# Mutating a nanobody against a DUF1330 protein

A proline lodged within a helix marks this site on the target, a DUF1330 domain-containing protein from Halobacteria. Around it, helices, strands and loops present a mix of hydrophobic and acidic side chains.

Target sequence: MSHDTQRKGYVIAVDGITDVDRFMDEYLPAAGETVADHDGEVLVGSTDIDVIEGDWDHSLTVVLEFPSVEAAEEWYNDDTYRELKRVRHETCEYTDLIITSSFSPDDLD

Starting nanobody: EVQLVESGGGLVQPGGSLTLSCAASGFIRFILAMAWYRQAPGKKRELVAGIIFDRLTYYMDSVKGRFTISRDNAKNSVYLQMNSLRAEDTAVYYCATLLWGRDPSGKPIFLQLWGQGTLVTVSS

A model of the two together, with the target as the first chain:
């Protein structure tokens, strides 16, 4: 018998920030706390993206890792984060956020 | 423990220059943002300059063109170069940092940390 591999949940988000001071002051500190409260961790946070192919015209790219997709969904639907996503939407001209799972070889069987 | 150590404050004449520095020490995985705030006696603390991730910067209007924020990721440090100082720049300056680390058991944590402050006095 082998042990099952726990599948992680990932949030991938891109933001075109226009109101930097509100984003820095009102969003980032509180949003970071909510991510940590749900056992999430930042893997990528960058404003220095080297576009190799296609269009990636965003000022910020973020990848978060959570213990599971369910944990990421609980974070996104948390009452505290619900108010913070308004700030993100108001301070960005463009913002997209997706949740997906890691791949596991066991999924092919 | 993660701690912030500020330095570089002091007494300077109008038109002079100072460089403030702030180093974060401890086990740090990722610094999200670093900023300088200031507080004059009887006034509210105000954001002077900030840097988010690697190069997205903010400056309050009264310091634009005179102050420059920069960071050195290898040293987990942020600097504020202050030029053309004026009497109204007199305040206690505080370093603030948003960062990710790990506690002793290896669990990810997010911290907002403040330094203890460094006094800048601009007077004749």
């Amino acid at each position: 018998m082998s042990h099952d591999t726990q599948r992680k949940g990932y949030v991938i988000a891109v933001d075109g920030i226009t109101d930097v001071d509100r984003f820095m002051d009102e969003y980032l500190p509180a949003a970071g706390e909510t991510v940590a409260d749900h056992d999430g961790e930042v893997l990528v946070g960058s404003t220095d993206i080297d576009v190799i192919e296609g269009d990636w015209d965003h000022s910020l790219t973020v990848v978060l890792e959570f213990p599971s997709v369910e944990a990421a969904e609980e974070w996104y639907n948390d009452d505290t984060y619900r108010e913070l996503k308004r700030v993100r939407h108001e301070t960005c001209e463009y913002t997209d956020l997706i949740i997906t799972s890691s791949f596991s070889p066991d999924d092919l069987d | 423990e993660v701690q912030l150590v500020e330095s570089g404050g002091g007494l300077v004449q109008p038109g002079g220059s100072l460089t403030l520095s702030c180093a974060a020490s401890g086990f740090i995985r990722f610094i999200l943002a670093m900023a300088w705030y200031r507080q004059a006696p009887g006034k509210k603390r105000e954001l002077v300059a900030g840097i988010i991730f690697d190069r997205l910067t903010y400056y309050m209007d009264s310091v634009k063109g005179r102050f420059t924020i920069s960071r050195d990721n290898a040293k987990n440090s942020v600097y504020l170069q202050m030029n053309s100082l004026r009497a109204e720049d007199t305040a206690v300056y505080y370093c603030a940092t948003l960062l990710w680390g790990r506690d002793p058991s290896g669990k990810p944590i997010f911290l907002q940390l403040w330094g203890q402050g460094t006094l800048v006095t601009v007077s004749s």

However believable they seem, the structures and binding changes described here are computed, not measured. Each design is made from and compared with the reference, the best design so far. Numbering is sequential along each chain, and residues belong to the nanobody unless marked as the target's.

## 1. P104S

Q: What does P104S do in CDR3?

A: Predicted binding is unchanged. Neither proline nor serine keeps a contact with the target, and the starting nanobody remains the reference.

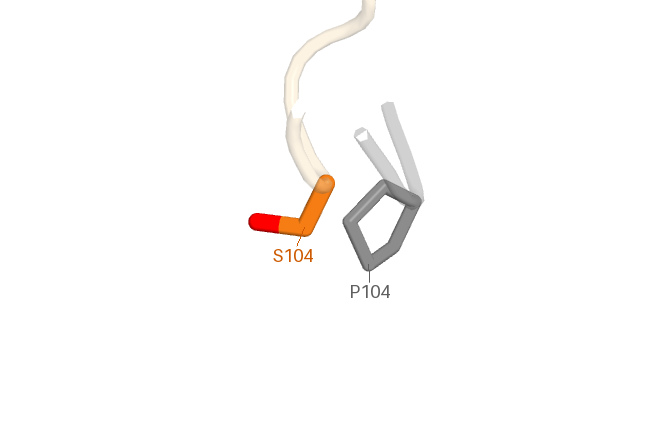
P104S, with the old side chain gray and the new one orange; target residues, blue in close-ups, are too distant to appear here. Only one of the repeated predictions is pictured each time, with dashes for its possible hydrogen bonds; the description keeps to bonds found in a majority of the models.

## 2. F110K

Q: How does F110K, also in CDR3, fare?

A: It brings a large predicted loss. F110 lies against target P29, G32 and E33, where glycine's lack of a side chain probably makes room for a flat ring on the helix. The lysine design cannot be placed reliably, so its contacts are unknown.

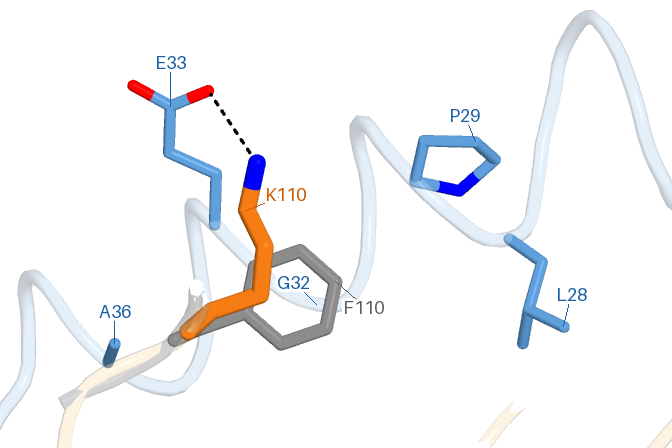
F110K beside target P29, G32 and E33.

## 3. P108R

Q: What happens when P108R adds a positive charge to CDR3?

A: Predicted binding is reduced. Arginine keeps proline's contact with target E41 and adds a salt bridge to it, while L32 loses touch with target L28. These contacts do not clearly explain the result.

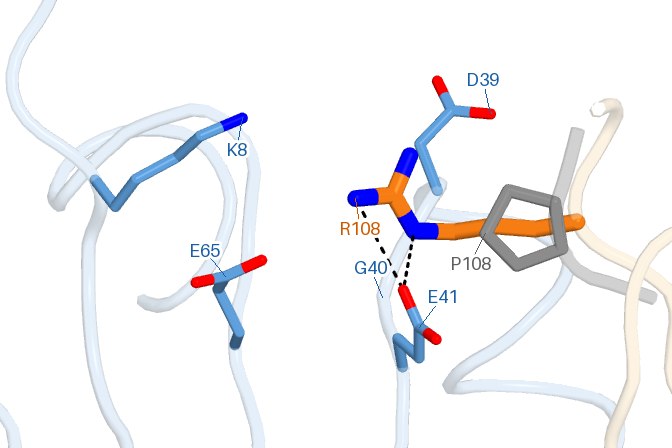
P108R near target D39, G40 and E41.

## 4. F30Y

Q: What comes of adding a hydroxyl in CDR1 with F30Y?

A: Predicted binding stays about level. Tyrosine still rests on target V42 and trades packing against target G45 for a hydrogen bond to its backbone. D54 gains hydrogen bonds to target S46 and D48, and L32 leaves target L28. The reference stands.

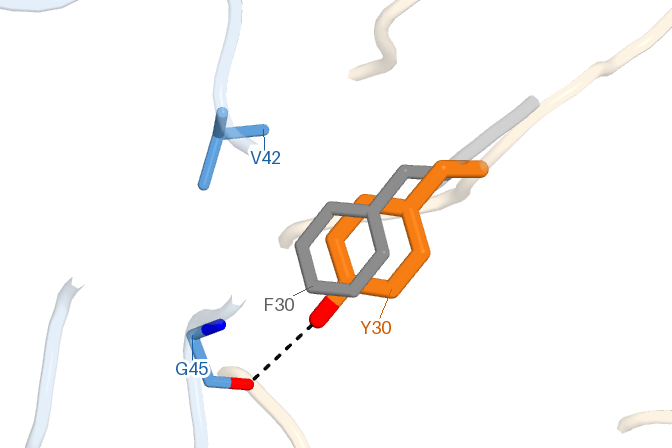
F30Y beside target V42 and G45.

## 5. I52Y

Q: What is the effect of I52Y in CDR2?

A: Predicted binding is sharply reduced. I52 nestles against the hydrophobic target residues M24 and L28. The tyrosine design has no dependable modelled placement, perhaps because the ring does not fit that space.

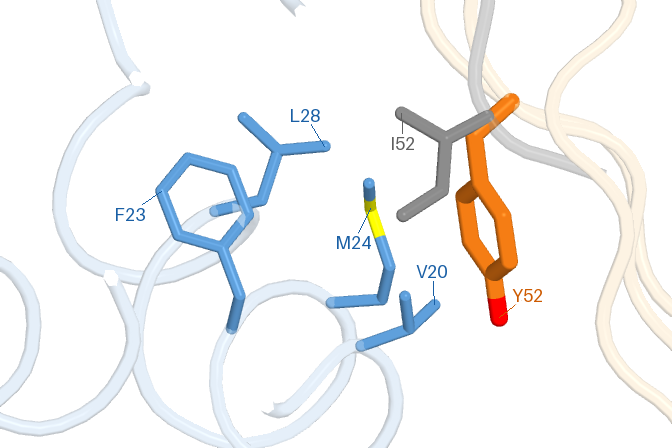
I52Y among target V20, F23, M24 and L28.

## 6. L98D

Q: How does the interface respond to L98D in CDR3?

A: The result is a predicted loss. Leucine covers target L28 and P29, whereas aspartate only grazes the proline. A short, charged side chain probably suits this nonpolar patch poorly.

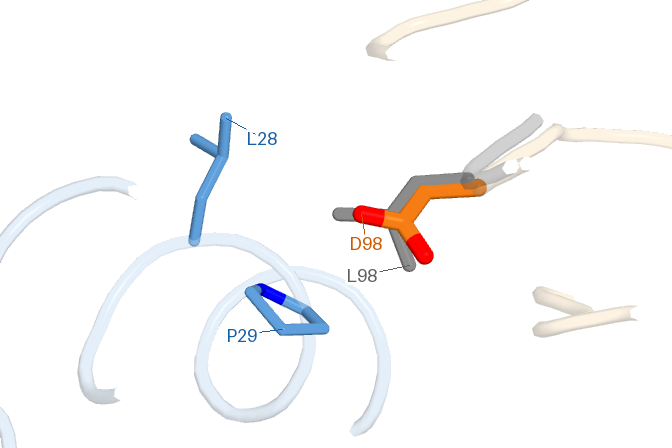
L98D opposite target L28 and P29.

## 7. F110N

Q: What about F110N, which puts a neutral amide in CDR3?

A: The predicted loss is large. Asparagine reaches target G32 but gives up the ring's contacts with target P29 and E33, and L32 parts from target L28. Broad coverage of this helix seems to matter.

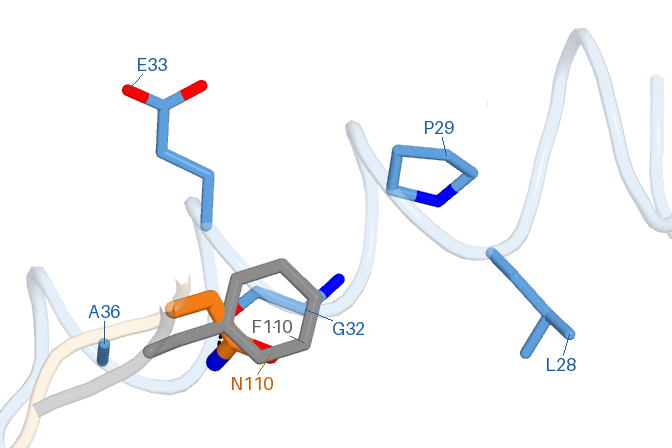
F110N beside target P29, G32 and E33.

## 8. W100F

Q: What does the smaller ring of W100F do in CDR3?

A: It gives a predicted gain and becomes the reference. Phenylalanine keeps target G32, V35 and V42, between helix and strand, while releasing target A36, G40 and E41. In CDR2, F53 now meets target L28 and D54 hydrogen-bonds to target S46. The smaller ring may let the nanobody settle differently in this background.

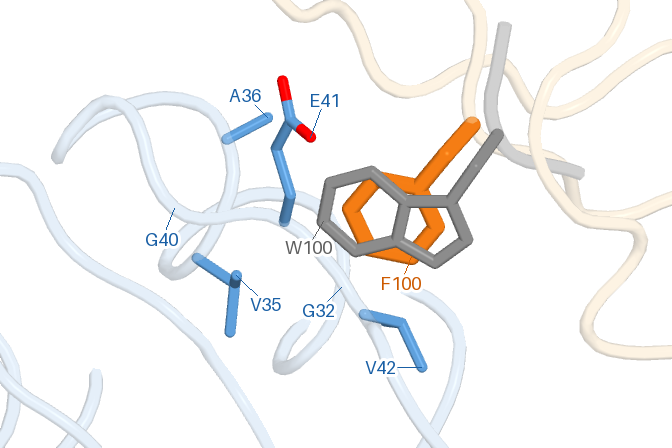
W100F among target G32, V35, A36 and V42.

## 9. L32I/D54E

Q: How does L32I/D54E, spanning CDR1 and CDR2, compare?

A: Predicted binding is improved, and both mutations join the reference. I32 lacks leucine's contact with target L28. E54 preserves hydrogen bonds to the target's S46, T47 and D48 without aspartate's close approach to the negative charge of target D48. The I52 backbone gains a hydrogen bond to target T47, and F53 exchanges target L28 for S46 and T47. Eased repulsion is a plausible cause, but neither mutation is tested alone.

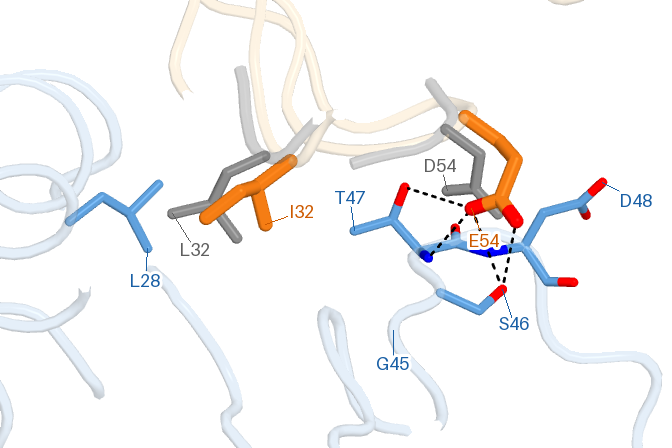
L32I/D54E with target L28, S46, T47 and D48.

## 10. F100W

Q: What happens if F100W now restores tryptophan?

A: There is no clear predicted change, so F100 stays. Both rings touch target V35, A36 and V42, with tryptophan taking target E41 in place of G32. R29 gains a hydrogen bond to the target V42 backbone, while R102 loses its salt bridge to target E41. Phenylalanine's earlier advantage may depend on its surroundings.

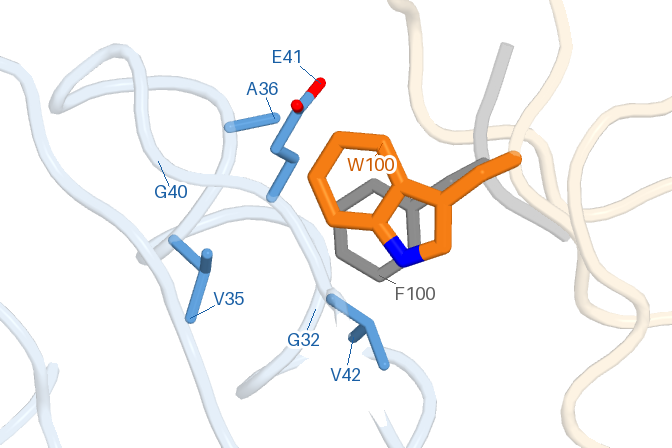
F100W among target V35, A36, E41 and V42.

## 11. A35Y/P108Y

Q: What follows when A35Y/P108Y places tyrosines in CDR1 and CDR3?

A: A large predicted loss follows. In the reference, A35 just brushes target M24, and P108 sits against target D39, G40 and E41. The new complex cannot be modelled with confidence. Crowding is possible, though either mutation could be responsible.

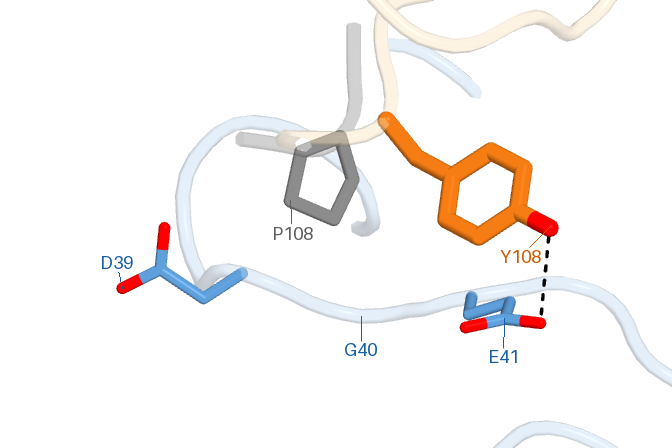
P108Y near target D39, G40 and E41.

## 12. A33G/Y58A

Q: How does shortening side chains in CDR1 and CDR2 with A33G/Y58A turn out?

A: Predicted binding is reduced. Glycine loses alanine's faint contact with target M24 and L28. Position 58 keeps target D21 but swaps target V20 for M24, and the I52 backbone bond to target T47 disappears. Thinner hydrophobic contact or a looser CDR1 could contribute; the mutations' effects cannot be separated.

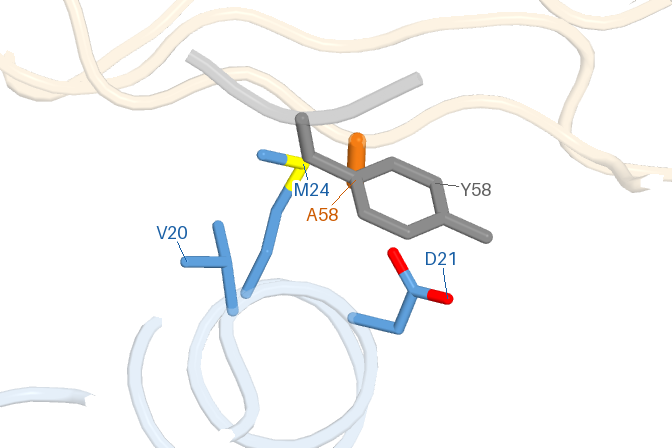
Y58A beside target V20, D21 and M24.

## 13. Y58V

Q: And Y58V on its own?

A: Predicted binding is essentially unchanged. Valine touches target V20 and D21 as tyrosine does, suggesting that the ring is dispensable. The reference keeps Y58.

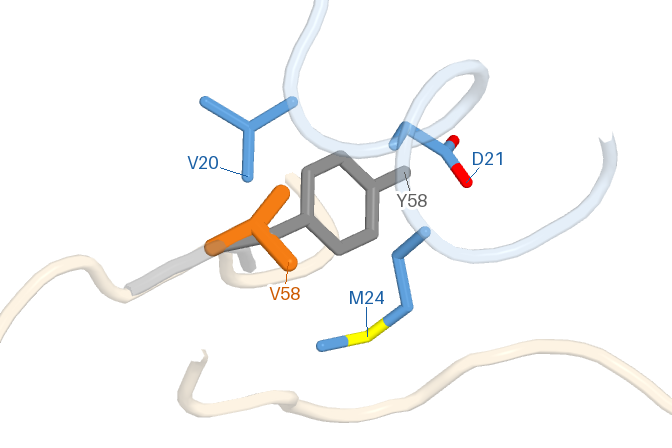
Y58V beside target V20, D21 and M24.

## 14. I52V

Q: What does removing one carbon with I52V do?

A: It causes a large predicted loss. Valine retains target M24 and L28 but loses target F23 and the backbone hydrogen bond to target T47. L47, F53 and R55 also shed contacts. Together with I52Y, this suggests a space closely matched to isoleucine.

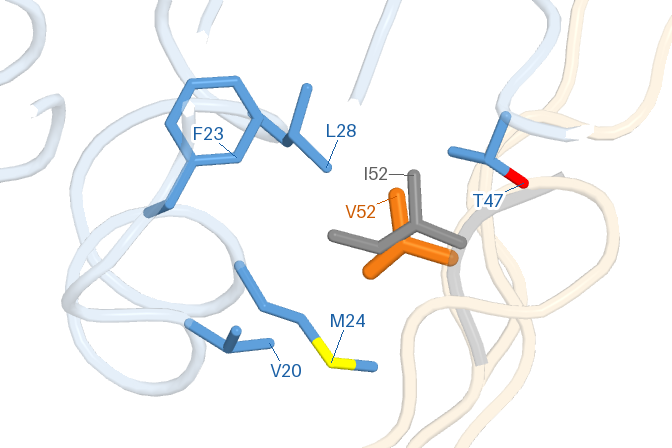
I52V among target F23, M24, L28 and T47.

## 15. F30I

Q: How does F30I, replacing a CDR1 ring with a branched chain, fare?

A: Predicted binding is improved, making this the reference. Isoleucine holds target V42 and lets go of target G45. Elsewhere, L47 meets target D21, I52 meets target T47, and K107 forms a salt bridge with target D39, while P108 leaves target D39 and G40. The benefit may come from this wider adjustment.

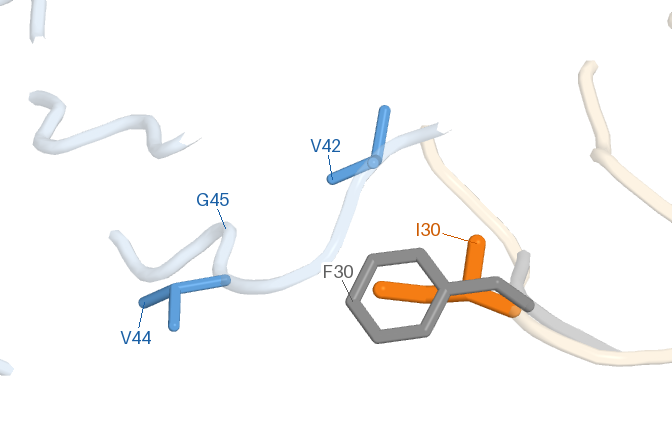
F30I beside target V42, V44 and G45.

## 16. R29L/F110V

Q: What is the outcome of R29L/F110V, in CDR1 and CDR3?

A: Predicted binding is greatly reduced. Leucine cannot make arginine's hydrogen bond to the target V42 backbone, and valine touches target G32 without reaching P29 or E33. The latter change echoes F110N, although R29L may share the cost.

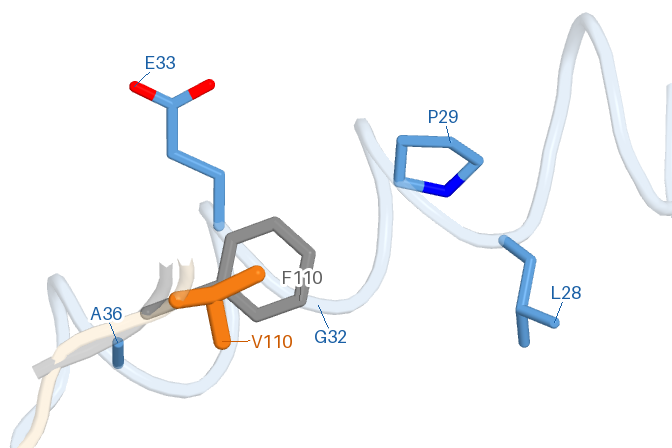
F110V beside target P29, G32 and E33.

## 17. P108M

Q: What does P108M change in CDR3?

A: Predicted binding holds steady, and P108 is retained. Methionine leans on target E41 as proline does. E54 gains a hydrogen bond to target T47 while K107 loses its salt bridge to target D39, changes that may offset each other.

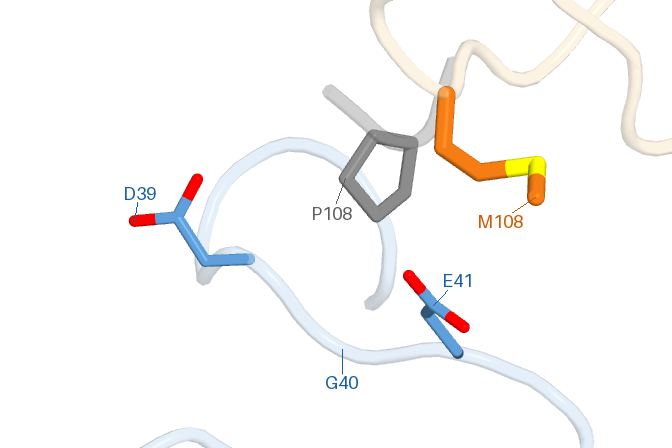
P108M near target D39, G40 and E41.

## 18. D103N/Q112E

Q: What results from moving a negative charge along CDR3 with D103N/Q112E?

A: Neither a gain nor a loss is predicted, and the reference stays. Position 103 makes no lasting target contact with either residue. Q112 rests on target P29, which glutamate only skims, so that contact appears to be minor.

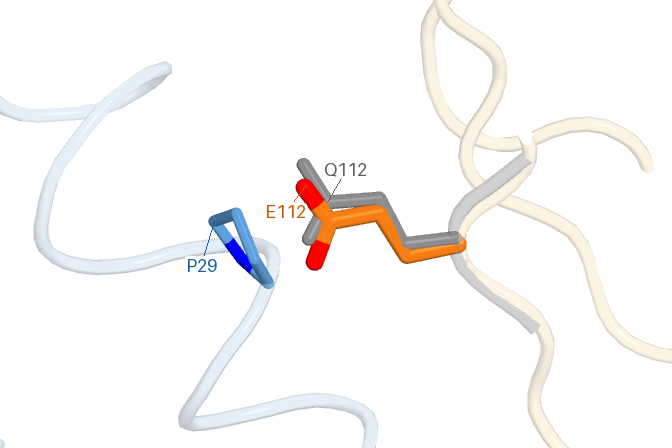
Q112E beside target P29.

## What this target wants from a binder

The best design carries F30I/L32I/D54E/W100F. Its interface is modelled with confidence, and it shows a large predicted gain over the start.

Final sequence: EVQLVESGGGLVQPGGSLTLSCAASGFIRIIIAMAWYRQAPGKKRELVAGIIFERLTYYMDSVKGRFTISRDNAKNSVYLQMNSLRAEDTAVYYCATLLFGRDPSGKPIFLQLWGQGTLVTVSS

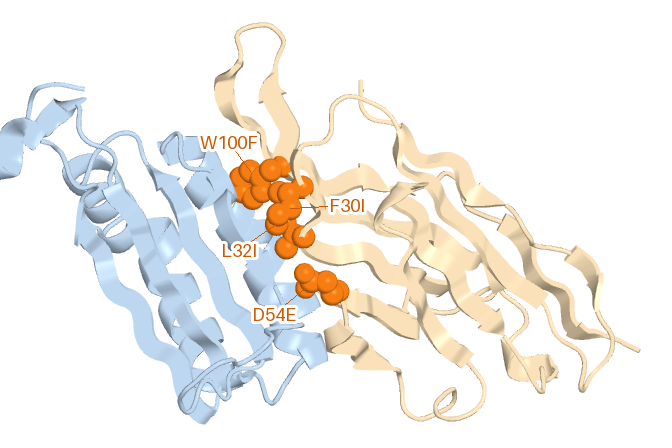
The final complex, with the target pale blue, the nanobody pale orange and the side chains of F30I/L32I/D54E/W100F as orange spheres.

The predictions favor well-fitted hydrophobic side chains on the target's helical surface: isoleucine at 52 against target F23, M24 and L28, leucine at 98 over target L28 and P29, and phenylalanine at 110 across target P29, G32 and E33. Near target V42, they favor isoleucine at 30 and accept either phenylalanine or tryptophan at 100. CDR2 supplies hydrogen bonds to the target's S46 and T47, with E54 favored as part of a pair with I32. Positions 58 and 104 allow some latitude.

The predictions argue against tyrosine or valine at 52, aspartate at 98, giving up the ring at 110, and tyrosines at 35 and 108 together. Although the site is acidic, an added salt bridge does not ensure a predicted gain, as arginine at 108 shows.